The target is the Bro-N domain of putative Bro-N domain-containing protein 201R from Invertebrate iridescent virus 6.

Target sequence: LINLKDCKEYMTITINGNEHQIKLAGIIEDPYFCGKDVCTILGYKDKEQALRKRVKSKHKKSLSELFEKKLPVVTTGNFFLGTQNELSYHEGKSIYINEPGLYNLIMSSEAPFAEQFQDMVYEKILPSIRKYG

Starting minibinder: SISRKEIVARLRLLLIIALLQVVAAKKNGTEDAKQDARNGIQNLEDIVKFLREQAKKATGEDKKMYQNLAEIQKEAAEFFKMMLAQ

This is the structural model for those sequences.
Amino acid sequence: LINLKDCKEYMTITINGNEHQIKLAGIIEDPYFCGKDVCTILGYKDKEQALRKRVKSKHKKSLSELFEKKLPVVTTGNFFLGTQNELSYHEGKSIYINEPGLYNLIMSSEAPFAEQFQDMVYEKILPSIRKYG
Amino acid sequence: SISRKEIVARLRLLLIIALLQVVAAKKNGTEDAKQDARNGIQNLEDIVKFLREQAKKATGEDKKMYQNLAEIQKEAAEFFKMMLAQ
């Protein structure tokens, strides 16, 4: 059981000599990546448009949706009354993308390589994750 | 003592980091960005050596896992090198 409630789980990446963070959500087998953080790294100016156009709806969820699936918020009826600093309205609206969505977003501007990379993902990377992970 | 799931998850994140660094370097074009991408690719190549050493020590399904993961990481590293060179 992974608790995302107080979690600022993130991965760190050095881009152009600078340290960046990508917020993570979900579980180890099905991680979600903060779409805005990825778009910043990729240089998209209109991040909402990039996420809308380049990531299928089945590959993205709001942070609120991810919490609802993992934390039953109505068990005691006091979820937001007792610990309401955990998720602001704006944080809850943030779009997170799963791994296939991430690959599509990254490769959408690399057309010559996108098909080859997608073949590697579908034929080797994902099957290995399913078999061993 | 790290679980199979955690090994795969960590390798997956390293691959994602290297990919992001390569694509960012192609979009940005600075030497700092390119060097970060080369470092990310080198991390993949270093982990291939580690995985092959683990495969030598392992048996059964663990050996097959390490061999398979090593080949995936090597193929990705070679692909990312090609992307960065163009």

Every structure here is modeled, so read each effect on binding as a prediction rather than a measurement.

In the binder's second helix, D36 rests against target T14 and hydrogen-bonds to the backbone of N16 and G17. Does D36→H help or hurt predicted binding? Neither. Histidine lies against N16 and G17 and keeps the bond to G17, apparently an adequate substitute. The starting design remains the parent sequence.

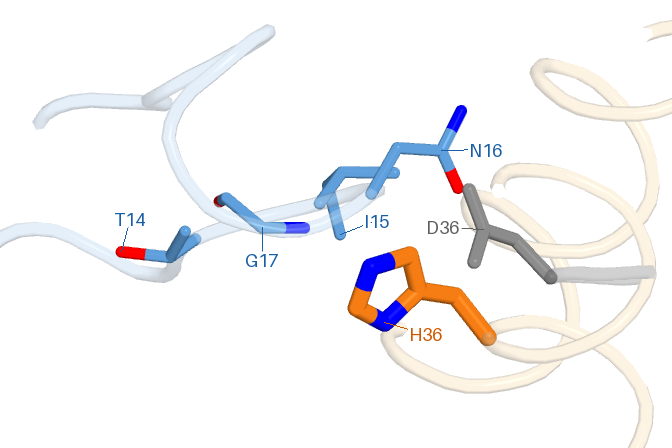
D36→H beside target T14, I15, N16 and G17, with the old side chain gray, the new one orange and target residues blue. Here and below, any dashes link polar atoms that lie close in one sampled model; the description keeps to bonds found in a majority of the models.

Binder K64, in the third helix, only grazes target Y132. Does K64→E reduce the modeled affinity? No, it raises it. Glutamate forms a salt bridge with target K131, so the gain probably comes from offering that lysine an opposite charge. This mutant becomes the parent sequence.

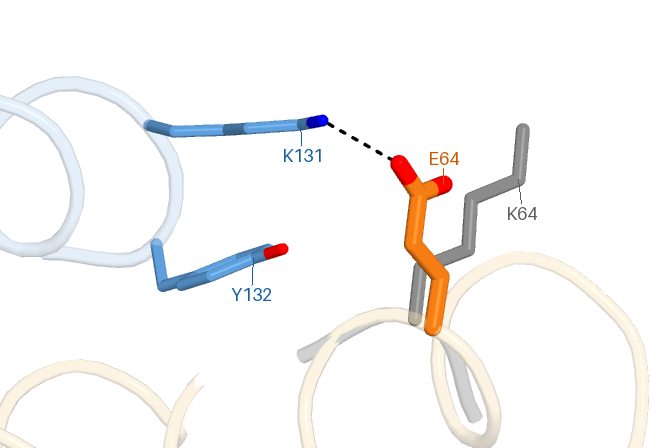
K64→E with target K131 and Y132.

At the end of the binder's first helix, K27 hydrogen-bonds to target S109. Is K27→T a neutral change? No, it is predicted to be highly detrimental. Threonine loses the bond and only skims target L42, S109 and E110, likely because it lacks lysine's reach.

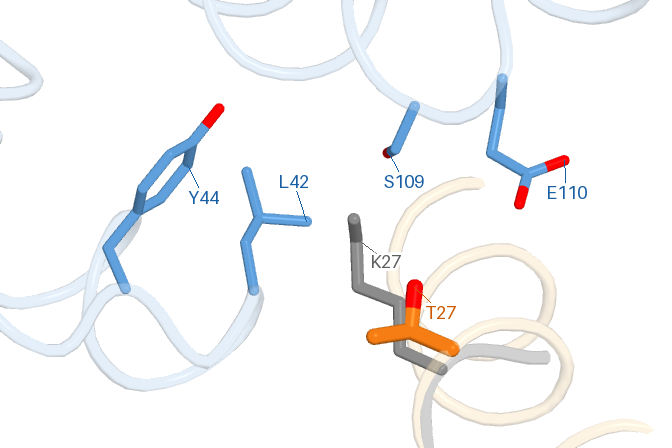
K27→T with target L42, Y44, S109 and E110.

The binder's L19, in the first helix, nestles among target Y103, I106, M107 and F117. Is computed binding preserved, improved or reduced after L19→K? Sharply reduced. The mutant cannot be placed reliably on the target, so there are no new contacts to read. Burying a charge in this hydrophobic patch is the likely problem.

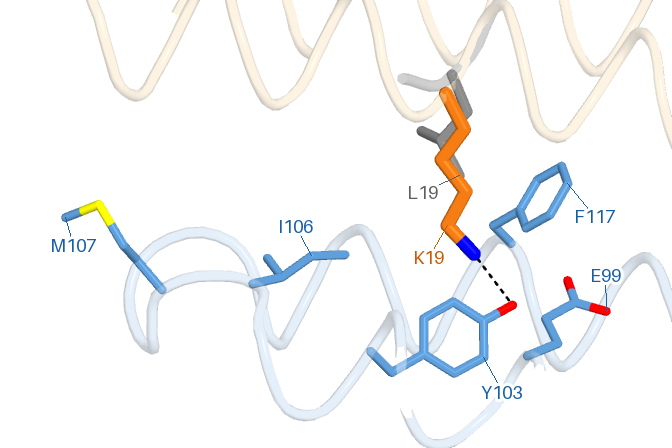
L19→K with target E99, Y103, I106, M107 and F117.

Binder M65 leans on target Y132 from the third helix. Does M65→W enhance predicted binding? No, it diminishes it. Tryptophan finds no stable contact, and binder V8 loses its hold on target I129 and Y132. The rigid ring may not fit where flexible methionine does.

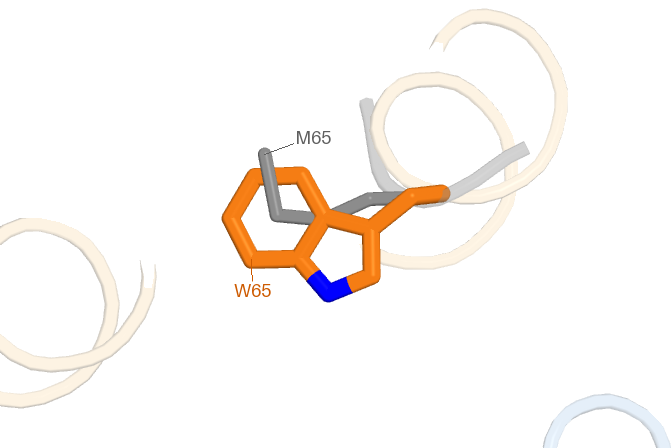
M65→W, with the old binder overlaid on the new pose and no target residue near enough to draw.

Back on the first helix, binder K26 lies against target E110. Does K26→R help or hurt? It helps slightly, according to the prediction. Arginine makes a salt bridge with E110 and also reaches target F113, plausibly thanks to its longer side chain and broad charged tip. R26 joins the parent sequence.

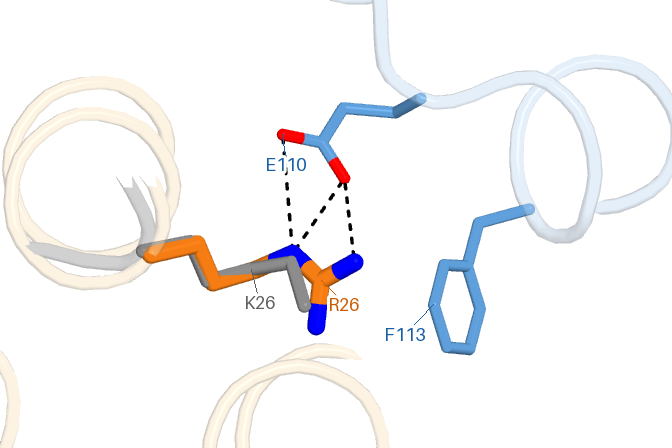
K26→R with target E110 and F113.

Early in the first helix, binder K5 forms a salt bridge with target E29 and touches G133. Does K5→Y reduce the expected affinity? No, it stays about the same. Tyrosine hydrogen-bonds to E29 and lies against target I28, V74 and T76, which may offset the lost charge pair. The parent sequence keeps its lysine.

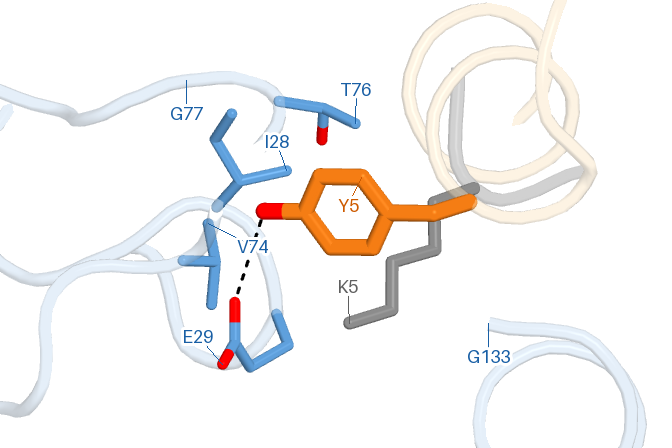
K5→Y with target I28, E29, V74, T76, G77 and G133.

The binder's small A76, in the third helix, scarcely reaches target M120. Is A76→F neutral for modeled binding? No, it's detrimental. The ring meets target F117, M120 and I125, but binder V8 and R12 come away from target I129, and binder K5 from G133. The added bulk may shift how this binder sits.

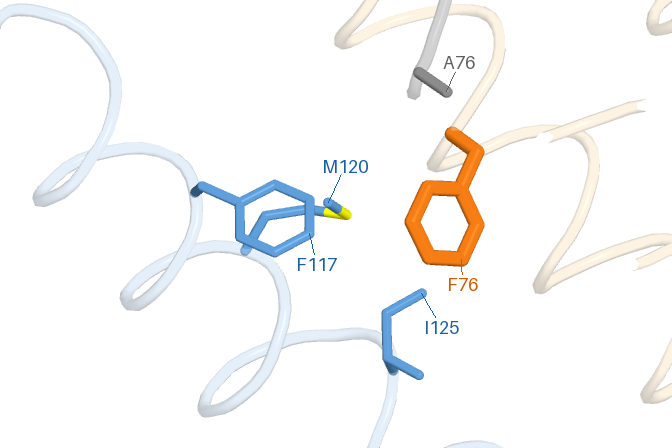
A76→F with target F117, M120 and I125.

In the binder's first helix, L15 touches target I125, while I16 touches F33, L102 and Y103. In its second, D32 meets target N16. Is predicted binding preserved, improved or reduced following L15→W, I16→V and D32→G? Greatly reduced. Tryptophan adds target Y103 and F117, valine trades Y103 for M11, and glycine all but lets go of N16. Crowding at the core or a glycine-weakened helix could be responsible, but the mutations cannot be judged separately.

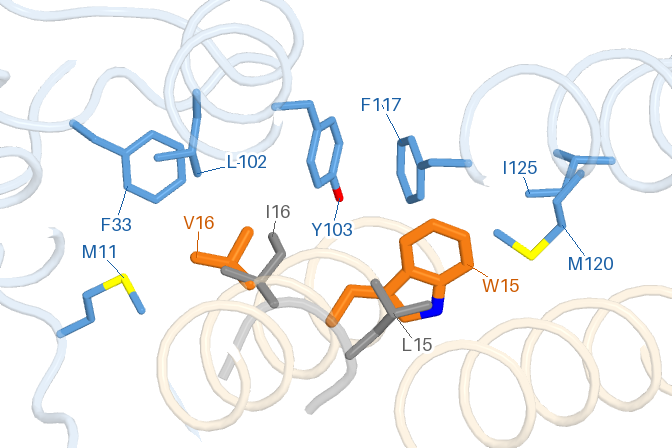
L15→W and I16→V with target M11, F33, L102, Y103, F117, M120 and I125.

Binder I17, in the first helix, covers M11 and I13 on a target strand. Is computed binding enhanced by I17→S? No, it is essentially unaltered. Serine keeps only I13, suggesting that the M11 contact is dispensable or offset by new contacts near the target's N-terminus. The parent sequence retains I17.

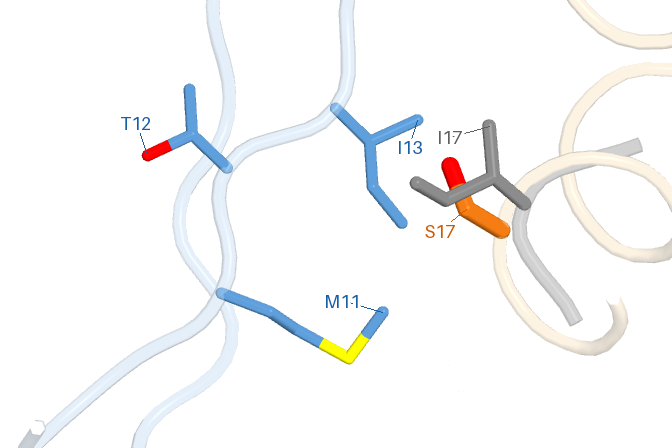
I17→S with target M11, T12 and I13.

Across the binder's three helices, A24 touches target I15, D32 touches N16, and A76 grazes M120. Together, do A24→V, D32→Q and A76→F help or hurt predicted binding? They help. Valine adds target I41, glutamine adds G17, and phenylalanine settles among F117, M120, V121 and I125. Since A76→F alone does worse, its companions may either accommodate the ring or outweigh its cost. All three enter the parent sequence.

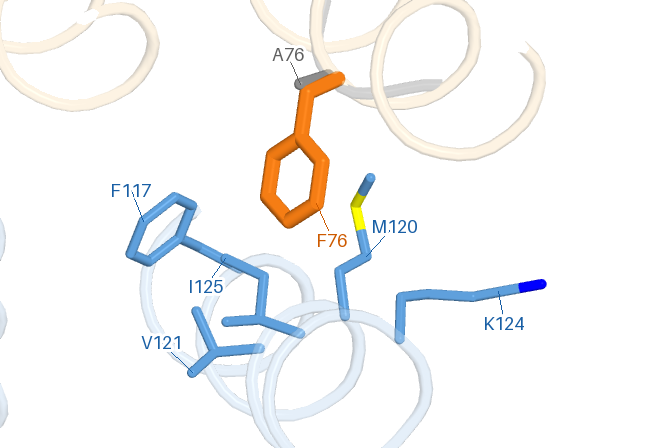
A76→F in the triple mutant, with target F117, M120, V121, K124 and I125.

Binder R10 and F50, in the first and second helices, have no lasting target contact, while N68 in the third touches and hydrogen-bonds to target Y132. Do R10→Q, F50→W and N68→V reduce the modeled affinity? No, they leave it roughly as is. Glutamine touches target L1, tryptophan finds no partner, and valine rests on target I129 and Y132, perhaps making up for the lost hydrogen bond. None is carried forward.

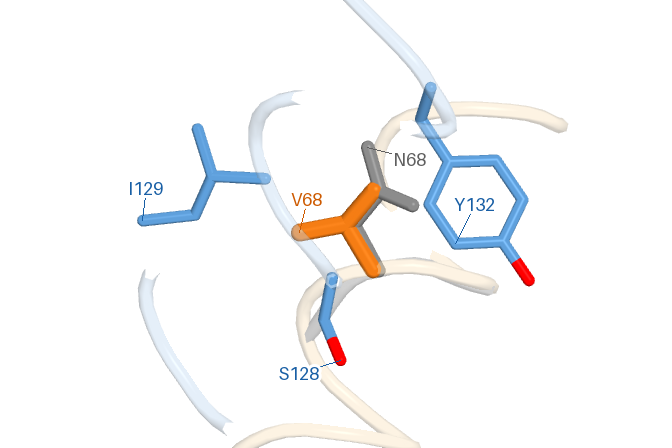
N68→V with target S128, I129 and Y132, the old binder overlaid on the new pose.

The parent sequence thus still has R10, with no consistent partner on the target. Is R10→Q alone a neutral change? Yes, it is predicted to be neutral. Glutamine again touches target L1, but a contact at the very tip of a chain probably offers little.

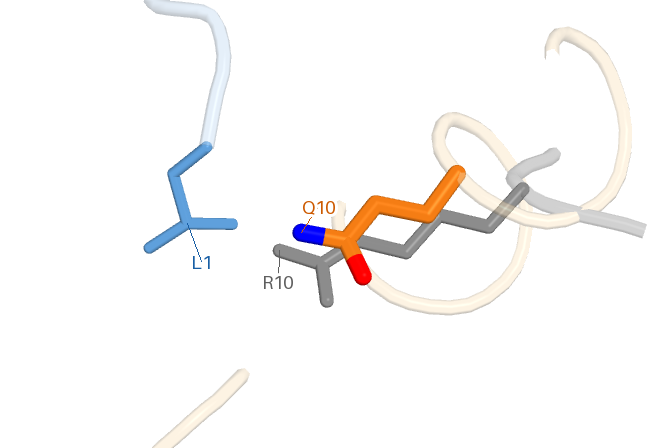
R10→Q with target L1.

Like R10, the binder's second-helix I47 has no steady hold on the target, while N28, ending the first helix, just brushes target N16. Is expected binding preserved, improved or reduced after R10→Q, N28→Q and I47→A? Preserved. Q10 lies along target L1, I2 and L4 and bonds to the I2 backbone, Q28 hydrogen-bonds to N16, and A47 grazes L1. These contacts may be too peripheral to matter, and the parent sequence stands.

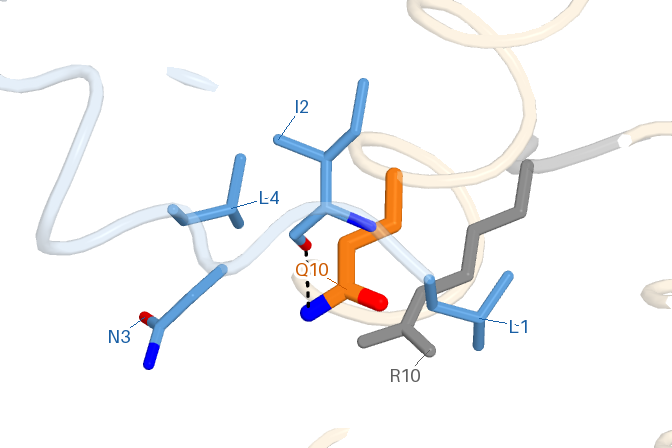
R10→Q with target L1, I2, N3 and L4.

Along the binder's first helix, R12 forms a salt bridge with target E99 and touches I125 and I129. Binder L13 sits on target F33, and I17 on M11 and I13. Is predicted binding enhanced by R12→W, L13→M and I17→E? No, it is diminished. Tryptophan keeps only I125 and glutamate only I13, although methionine spreads over target P31, F33 and F79. Losing the E99 bridge and putting a charge beside I13 are both plausible causes.

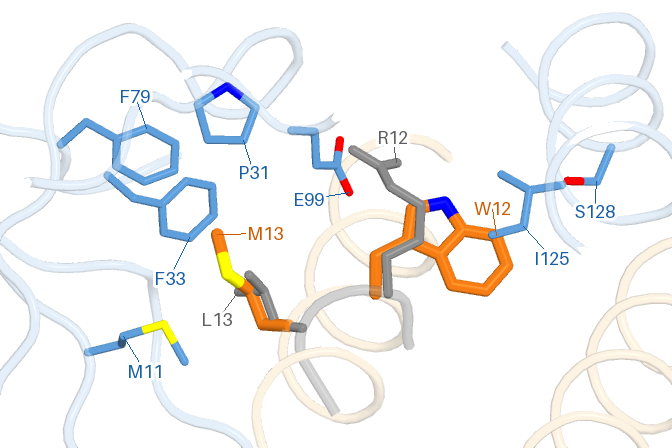
R12→W and L13→M with target M11, P31, F33, F79, E99, I125 and S128.

Binder A37, in the second helix, lacks a stable target contact, as does R10, whereas N68 hydrogen-bonds to target Y132. Do R10→Q, A37→G and N68→V help or hurt computed binding? They probably hurt. Glutamine touches target L1 and bonds to the I2 backbone, glycine gains no contact, and valine touches Y132 without the bond. The contacts explain little, since R10→Q and N68→V are tolerated alongside F50→W. Glycine may loosen the helix, though no mutant isolates it.

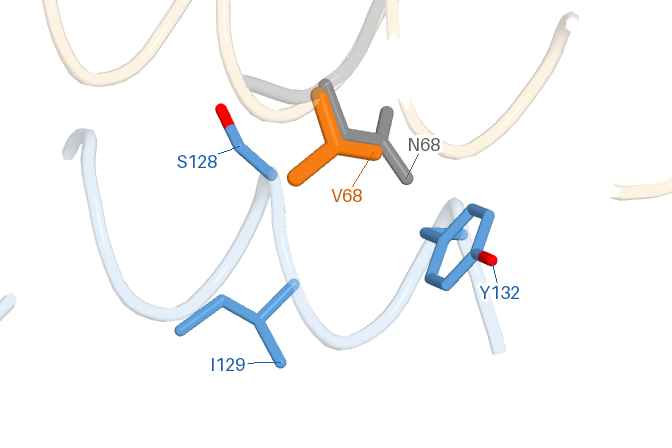
N68→V beside target S128, I129 and Y132, with the old binder superimposed on the new pose.

The best design overall carries A24→V, K26→R, D32→Q, K64→E and A76→F, and is predicted to bind far better than the start.

Final sequence: SISRKEIVARLRLLLIIALLQVVVARKNGTEQAKQDARNGIQNLEDIVKFLREQAKKATGEDKEMYQNLAEIQKEFAEFFKMMLAQ

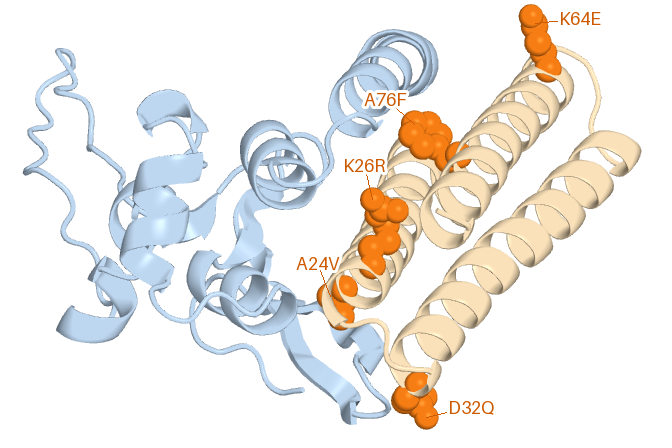
The final complex, with the target pale blue, the binder pale orange and side chains that differ from the start as orange spheres.

For this target, the predictions favor a hydrophobic face built from the binder's first and third helices. Aliphatic I16, L19, L20 and V24 cover the target surface around F33, I41, L102 and I106, while aromatic F79 and F80 meet target F117. F76 extends that face, but is favored only in the company of V24 and Q32.

Around this core, the models favor complementary charges: binder E64 for target K131, R26 for E110, and the retained R12 for E99 and E75 for K124. Polar binder residues T30, Q32 and D36 engage the target's N16 loop. Position 27 prefers lysine to threonine, although its bond to S109 is absent from the final model. Binder positions 5, 10, 17 and 36 each tolerate the single mutation tried there.

The predictions argue against a charge at binder position 19, tryptophan at 65 and, less certainly, glycine in the second helix. Extra contacts with the target's N-terminus bring no predicted gain, and a larger side chain seems worthwhile only when the rest of the interface stays seated.